# Reading a Cupin's Surface, One Swap at a Time

The target, a cupin from an unclassified member of the Chloroflexota: MSRPELEARLRSEGLDAGAWSNGPGDRYAAHLHGYDKVLVCTAGSIRFGLPEHGGSAVLAVGDRLDLPAGTTHDAVVGPAGVTCLEADLPAGRLAELCRRVAGEW

The starting design, a 72-residue minibinder: GDEALYARLARNARRQNERLSHPAIPVPNRVAQFGRFAADVRRRYEPRLSPRHRAGLRRLFGRYLRILEALA

Predicted complex (target, then binder):
């Protein structure tokens, strides 16, 4: 699925997303924030570590992560870098932490 | 049209700057990340903008880059 199609899918849910990208192997140390995020990978890959949930979520192209406010996460960017669309929402708009596979959302 | 596209791109650039400068997010390589963001926007959208809006967008990107460089 192309980036414009993924952008349109998010807009149809009322989500106004912007894109960001990181280079291969870039890392975000564990942190949290007070707003909800919806993340969609449009190129490359990224692994989000979720220490409070005992696991991780890998996003490949088209995969989505619903990340509620206050969820501790870290990240490691894949070997080809990553581009993601991110829409930020007020806390409480996402029901749960959820990874959604391309084609299933 | 041109006005609506520019408004969206300016909003997205502001959000990107806020994200890259957010005090609670340990952003790696924030200047390089903004550079990639700016290059992507120029490649995808600059040809669709009037000269006035191209100049405005470039000026805005320069301002945000300076903010991020000061944090690095």

Where does the binder sit? On the target, the site joins the strand residues G18 to N22 and D26 to Y28, the loop around D16 and the loop positions A29 and H31, with R3 and E7 on a nearby helix. Much of it is polar or charged, with W20 and Y28 adding aromatic surface.

The binder reaches it with two helices and the loop between them. On the first helix, binder R11 and R15 form salt bridges with target D16, and R19 lies against W20. In the loop, I25, P26, V27 and P28 cover Y28, H31 and their neighbors. On the second helix, Q33 and R36 meet N22, while D40 pairs with R3.

Every structure and every binding effect here is computed, and however plausible it looks, none has been measured. The starting design is the first current lead.

## F to Y at position 37

True or false: F to Y at position 37, on the binder's second helix, boosts affinity for the target. Prediction: false; affinity goes down. The old phenylalanine only grazes target A19, and the new tyrosine rests against it more fully. That extra contact does not explain the drop, so the reason stays open. The starting design remains the current lead.

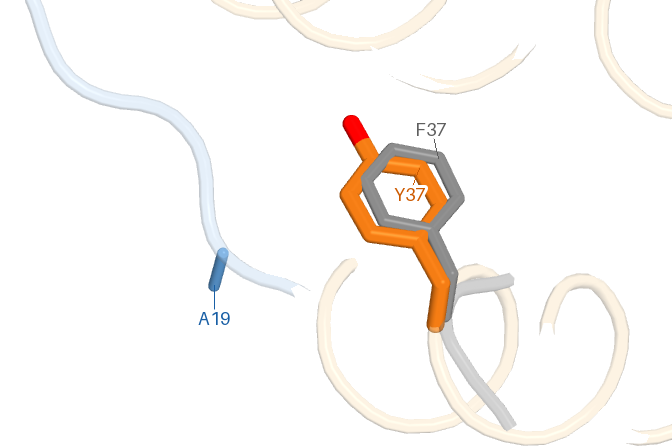
F to Y at position 37 beside target A19, with the old side chain in gray, the new one in orange and the target in blue. Throughout, dashed lines are the polar contacts of just the one model drawn; some don't hold up in repeat predictions, and the text doesn't count them.

## N to H at 12, Q to N at 33, F to Y at 37

Determine whether binding rises when N to H at position 12 on the first helix joins Q to N at 33 and F to Y at 37 on the second. Prediction: yes, it rises, and by a large margin. H12 gains a hydrogen bond to target D16 and touches G18. Q33 touches N22 and hydrogen-bonds Y28; N33 instead hydrogen-bonds D26 and the backbone of G23, and touches S21 and N22. Y37 again covers A19. The likely benefit is better-matched polar contact, though the trio cannot be split into shares. All three swaps carry forward in the new current lead.

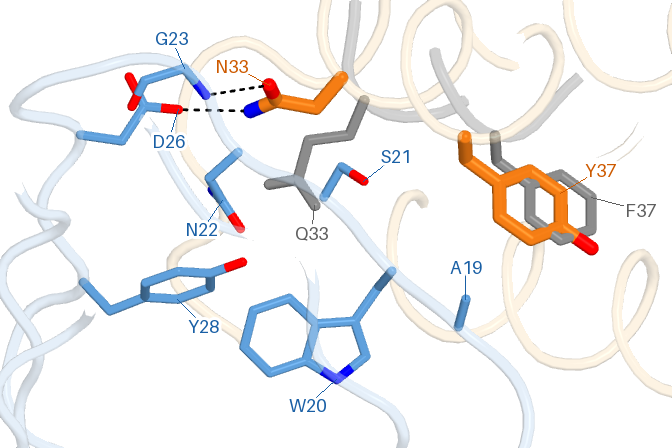
Q to N at position 33 and F to Y at position 37, with target residues including A19, N22, G23 and D26.

## R to K at 11, R to E at 19, D to E at 40

Might the design with R to K at position 11, R to E at 19 and D to E at 40 be expected to bind the target more poorly? Prediction: yes, far more poorly. In the lead, R11 pairs with target D16, R19 pairs with E86 and lies on W20, and D40 pairs with R3. The new model has no trustworthy placement for the binder. K11 and E40 keep their charges, but E19 reverses one and would probably repel E86. That makes it a suspect, not a proven cause. The lead stands.

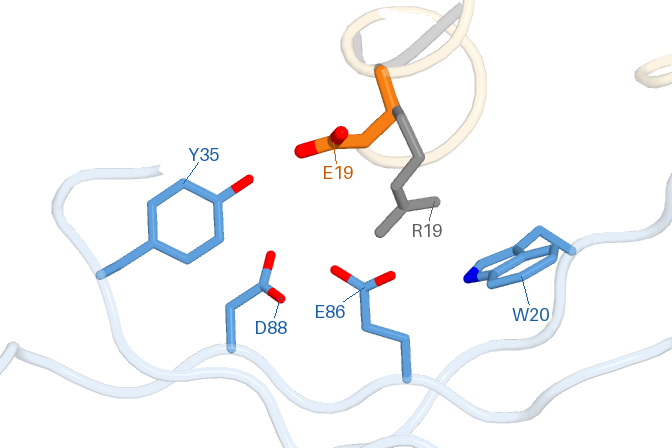
R to E at position 19, laid onto the earlier design's pose near target W20 and E86.

## Q to M at 16, R to E at 36, Y to I at 45

What do Q to M at position 16, R to E at 36 and Y to I at 45 do to binding? Prediction: together they weaken it severely. Q16 lies against target W20, R36 covers N22 and G23, and Y45 hydrogen-bonds E7. None of these contacts can be relied on in the new model, whose docking is uncertain. One plausible loss is at 45, where isoleucine has no polar group to offer E7, but the three effects are tangled. The lead is unchanged.

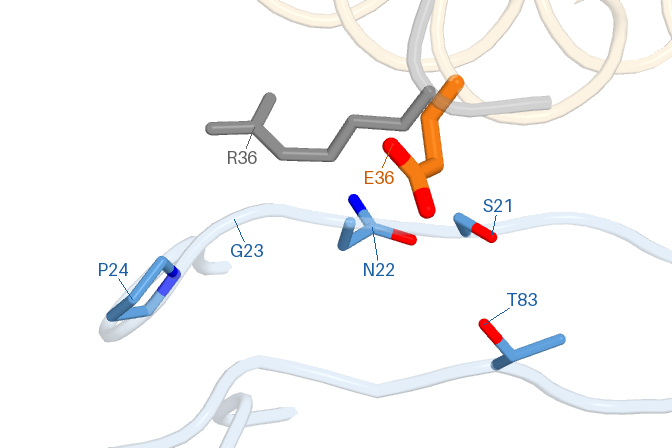
R to E at position 36, laid onto the earlier design's pose near target N22, G23 and T83.

## P to S at position 28

When you have a moment, how does the design with P to S at position 28, in the binder's loop, compare with the current lead in affinity? Prediction: it falls far short. P28 covers target D26, R27 and Y28, whereas S28 keeps no lasting contact. Elsewhere, R19 gains a hydrogen bond to Y28 but loses its salt bridge with E86, and P26 leaves H31. Serine is smaller and more polar than proline, so it probably covers this surface less well. The lead holds.

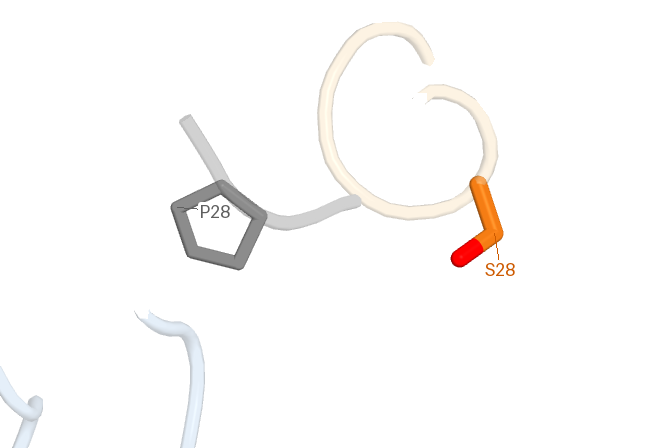
P to S at position 28, with the old binder laid onto the new pose and no target residue close enough to be drawn.

## R to L at position 19

True or false: R to L at position 19, on the first helix, boosts the binder's affinity. Prediction: false; affinity goes down sharply. R19 does two jobs in the lead, lying against target W20 and pairing with E86. Leucine could in principle still touch the tryptophan, but it has no charge for the glutamate, which probably matters here. With this swap alone, the model no longer places the binder with confidence. The lead survives.

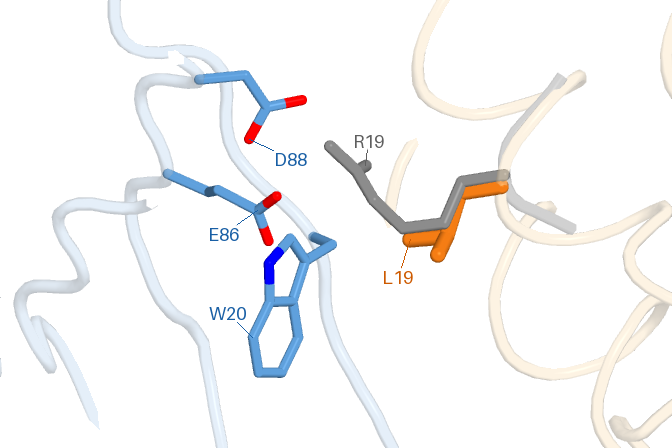
R to L at position 19, laid onto the earlier design's pose near target W20 and E86.

## R to Q at position 44

Determine whether binding rises after R to Q at position 44, on the second helix. Prediction: yes, it rises. R44 lies against target R3, placing two positive charges side by side. Q44 keeps the contact without the charge, so relief from repulsion is the likely gain. This design becomes the current lead, with Q44 added to H12, N33 and Y37.

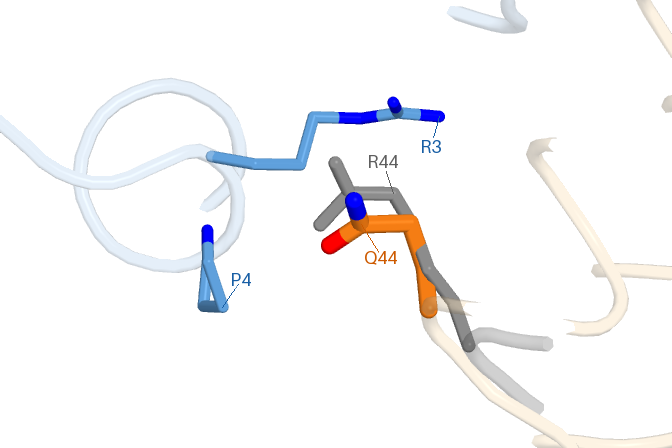
R to Q at position 44 near target R3 and P4.

## P to E at position 28

Might the P to E variant at position 28 be expected to bind the target more poorly? Prediction: yes, poorer binding is expected. The loop proline touches target D26, R27 and Y28. Glutamate still touches R27 and hydrogen-bonds its backbone, but it gives up Y28 and sits near D26. Two negative charges so close probably cost more than the new bond returns. The lead keeps its proline.

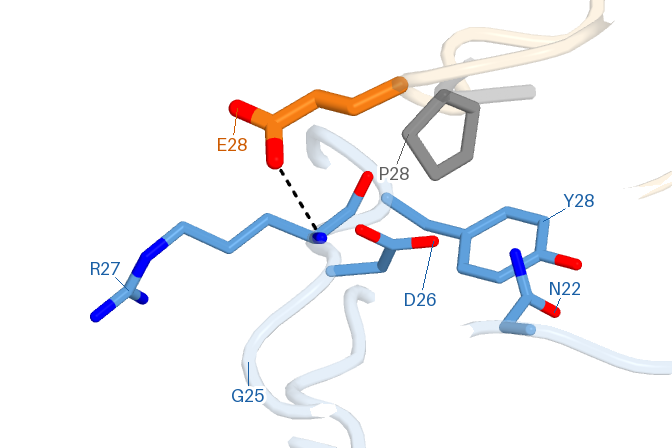
P to E at position 28 near target D26, R27 and Y28.

## R to Q at 8, P to S at 26, V to D at 27

What do R to Q at position 8, P to S at 26 and V to D at 27 do to binding? Prediction: as a set, they weaken it. Q8 does remove a positive charge from beside target R11. In the loop, though, S26 loses the proline's contact with A29 and H31. D27 stays on Y28 and gains hydrogen bonds to Y28 and N22, yet it brings a negative charge near D26. That repulsion may outweigh the new bonds, though the swaps are not separated. The lead stays put.

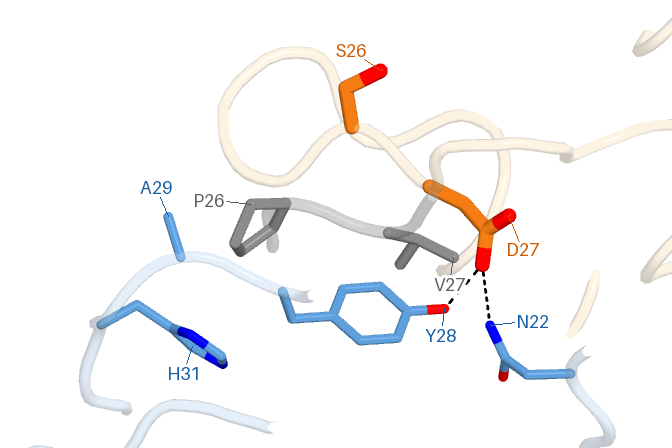
P to S at position 26 and V to D at position 27 near target N22, Y28, A29 and H31.

## R to W at 15, V to L at 27, N to Q at 33

When you have a moment, how does the design with R to W at position 15, V to L at 27 and N to Q at 33 compare with the current lead? Prediction: it falls far short. R15 pairs with target D16 and also hydrogen-bonds its backbone; V27 touches Y28; N33 bonds with D26 and the backbone of G23. The new arrangement is too uncertain to read. Tryptophan has no charge to pair with D16, a likely loss, but the other two swaps may contribute. No change of lead.

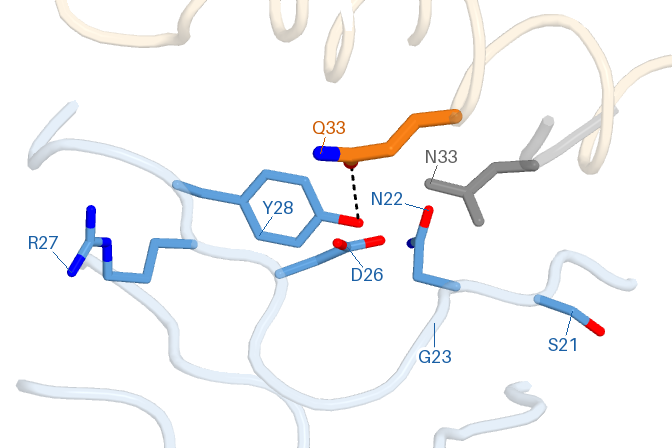
N to Q at position 33 near target N22, G23, D26 and Y28.

## R to I at 36, D to E at 40, Y to F at 45

True or false: R to I at position 36, D to E at 40 and Y to F at 45, all on the second helix, boost affinity. Prediction: false; affinity goes down steeply. The lead's R36 covers target N22 and G23, D40 pairs with R3, and Y45 touches and hydrogen-bonds E7. Phenylalanine keeps the ring but lacks the hydroxyl, so that bond is probably lost. The model gives no dependable pose and no way to divide the blame. The lead remains.

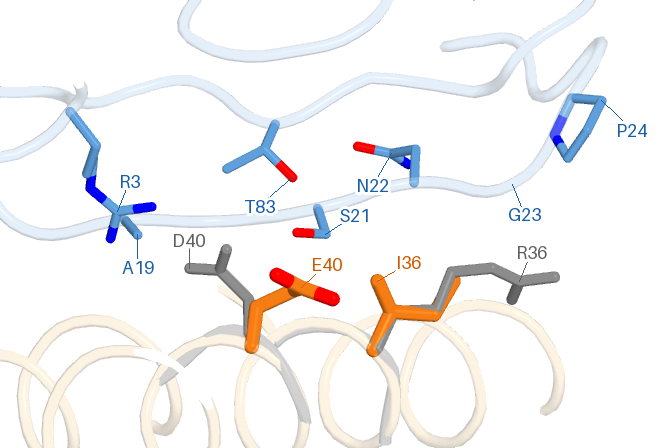
R to I at position 36 and D to E at position 40, laid onto the earlier design's pose near target R3, N22 and G23.

## P to D at 26, P to R at 28, N to E at 33

Determine whether binding rises after P to D at position 26, P to R at 28 and N to E at 33. Prediction: no, it falls a long way. Both prolines give the loop its contact, P26 with target A29 and H31, P28 with D26, R27 and Y28. N33 hydrogen-bonds D26 from the second helix. A glutamate at 33 would probably repel that aspartate, but with three swaps and an unsettled pose, this remains a suspicion. The lead is kept.

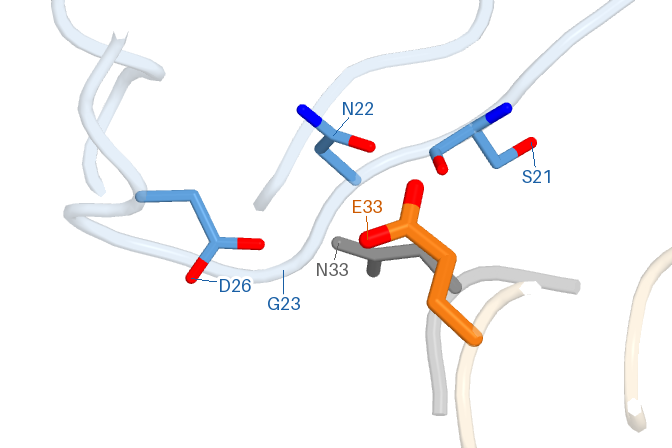
N to E at position 33 near target S21, N22, G23 and D26.

## R to L at position 36

Might the R to L variant at position 36 be expected to bind the target more poorly? Prediction: yes, much more poorly. R36, on the second helix, lies over target N22 and G23. Leucine can fill space too, but it is greasy and uncharged, probably a poor match beside a polar asparagine. This time the swap stands alone, and it is enough to cost the model its confident pose. The lead keeps R36.

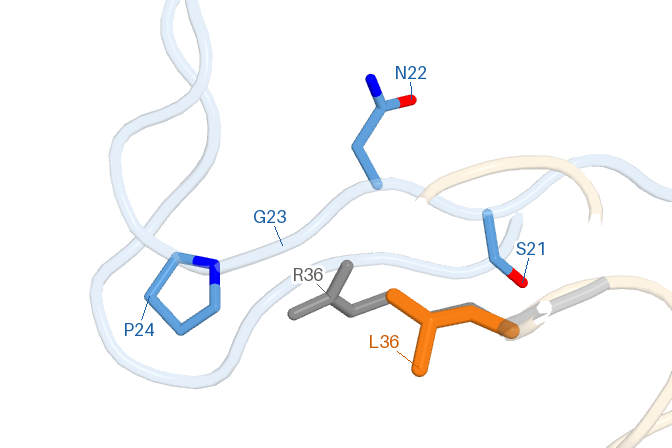
R to L at position 36, laid onto the earlier design's pose near target N22 and G23.

## R to A at position 11

What does R to A at position 11, on the first helix, do to binding? Prediction: it weakens binding greatly. The lead's R11 forms a salt bridge with target D16. Alanine is short and uncharged, so it cannot replace that pairing, and its loss is the likely reason. R15 also pairs with D16, but its presence does not rescue the prediction. The lead is untouched.

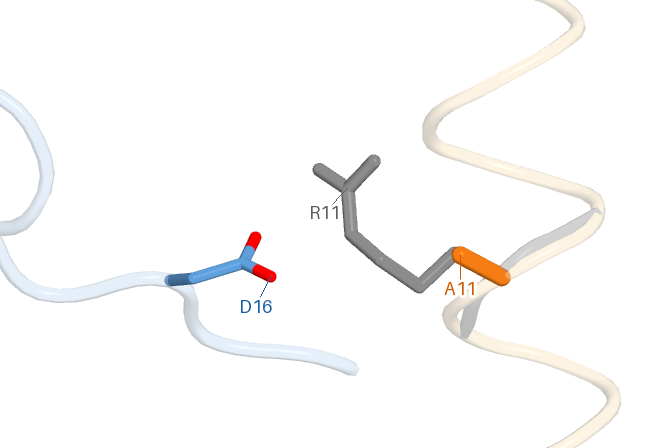
R to A at position 11, laid onto the earlier design's pose near target D16.

## R to F at 8, R to M at 15, R to Q at 19

When you have a moment, how does the design with R to F at position 8, R to M at 15 and R to Q at 19 compare with the current lead? Prediction: it falls far short. R8 sits near target R11, an awkward pairing, but R15 pairs with D16, and R19 pairs with E86, hydrogen-bonds Y28 and lies on W20. Methionine and glutamine are both uncharged, so two salt bridges are probably forfeited. The first helix's swaps are not tested separately here, and the lead continues.

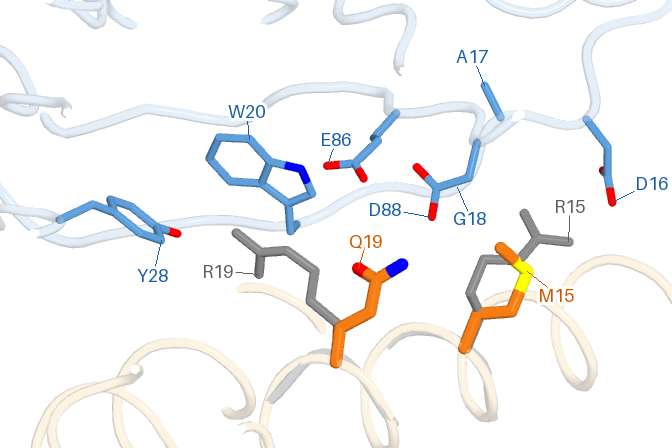
R to M at position 15 and R to Q at position 19, laid onto the earlier design's pose near target D16, W20 and E86.

## A to G at 24, P to A at 26, D to H at 40

True or false: A to G at position 24, P to A at 26 and D to H at 40 boost affinity. Prediction: false; affinity goes down heavily. A24 only brushes target H31, while P26 covers A29 and H31, and D40 pairs with R3. Histidine lacks aspartate's negative charge, so the pairing with R3 is probably lost. Alanine is also smaller than proline, and the result cannot tell these effects apart. The lead endures.

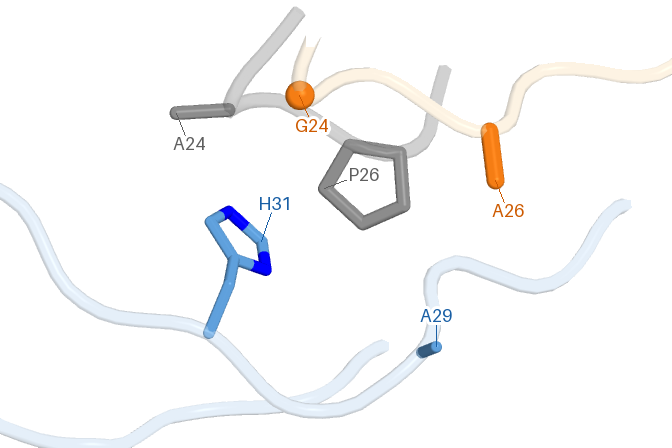
A to G at position 24 and P to A at position 26, laid onto the earlier design's pose near target A29 and H31.

## P to W at position 26

Determine whether binding rises after P to W at position 26, in the loop. Prediction: no, it falls far. Proline fits against target A29 and H31. Tryptophan offers more surface and an aromatic ring, but it is much bulkier and probably does not fit the space the proline fills. The binder's position becomes uncertain in the model. P26 stays in the lead.

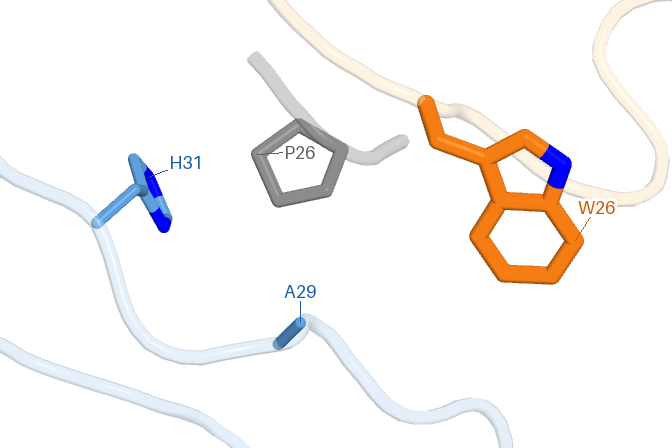
P to W at position 26, laid onto the earlier design's pose near target A29 and H31.

## N to E at position 33

Might the N to E variant at position 33, on the second helix, be expected to bind the target more poorly? Prediction: yes, far more poorly. N33 touches target S21 and N22 and hydrogen-bonds both D26 and the backbone of G23. Glutamate is longer and negatively charged, so repulsion from D26 is the likely trouble. Here the swap is isolated, and it alone brings a large predicted loss. The lead is not displaced.

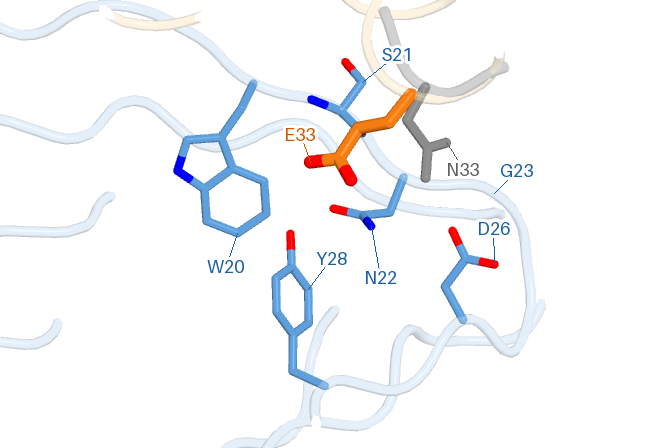
N to E at position 33, laid onto the earlier design's pose near target S21, N22, G23 and D26.

## What this target wants from a binder

The best design overall is the one that gained Q44. It differs from the start by H12, N33, Y37 and Q44, and is predicted to bind far better.

The final design: GDEALYARLARHARRQNERLSHPAIPVPNRVANFGRYAADVRRQYEPRLSPRHRAGLRRLFGRYLRILEALA

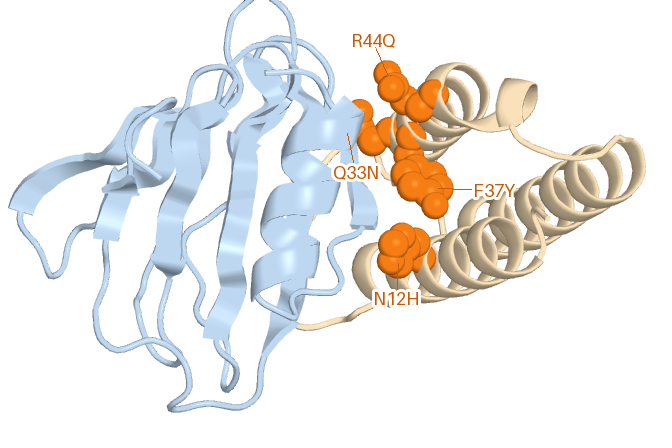
The whole final complex, with the target in pale blue, the binder in pale orange and the side chains that differ from the start as orange spheres.

What do the predictions favor? On the first helix, positive charge facing the target's acids: R11 toward D16 and R19 toward E86, each costly to lose even alone. R15 also faces D16, but it is only ever changed in company, so its own weight is unsettled. H12 arrives within a winning trio and is likewise unproven by itself.

In the loop, compact prolines are favored at 26 and 28. Tryptophan at 26 is predicted to be far worse, and at 28 both serine and glutamate lose ground. V27 suits Y28, though its replacements are never tested singly.

On the second helix, the predictions favor a neutral, polar asparagine at 33, near D26, and an arginine at 36, over N22 and G23. Beside R3, position 44 prefers uncharged glutamine to arginine. D40 and Y45 make sensible partners for R3 and E7, but their swaps always come with others. Y37 is a caution about context: predicted to hurt alone in the starting design, it is nonetheless part of the best one.

Above all, avoid negative charge near D26, positive charge crowding R3, and greasy replacements for the arginines at 11, 19 and 36.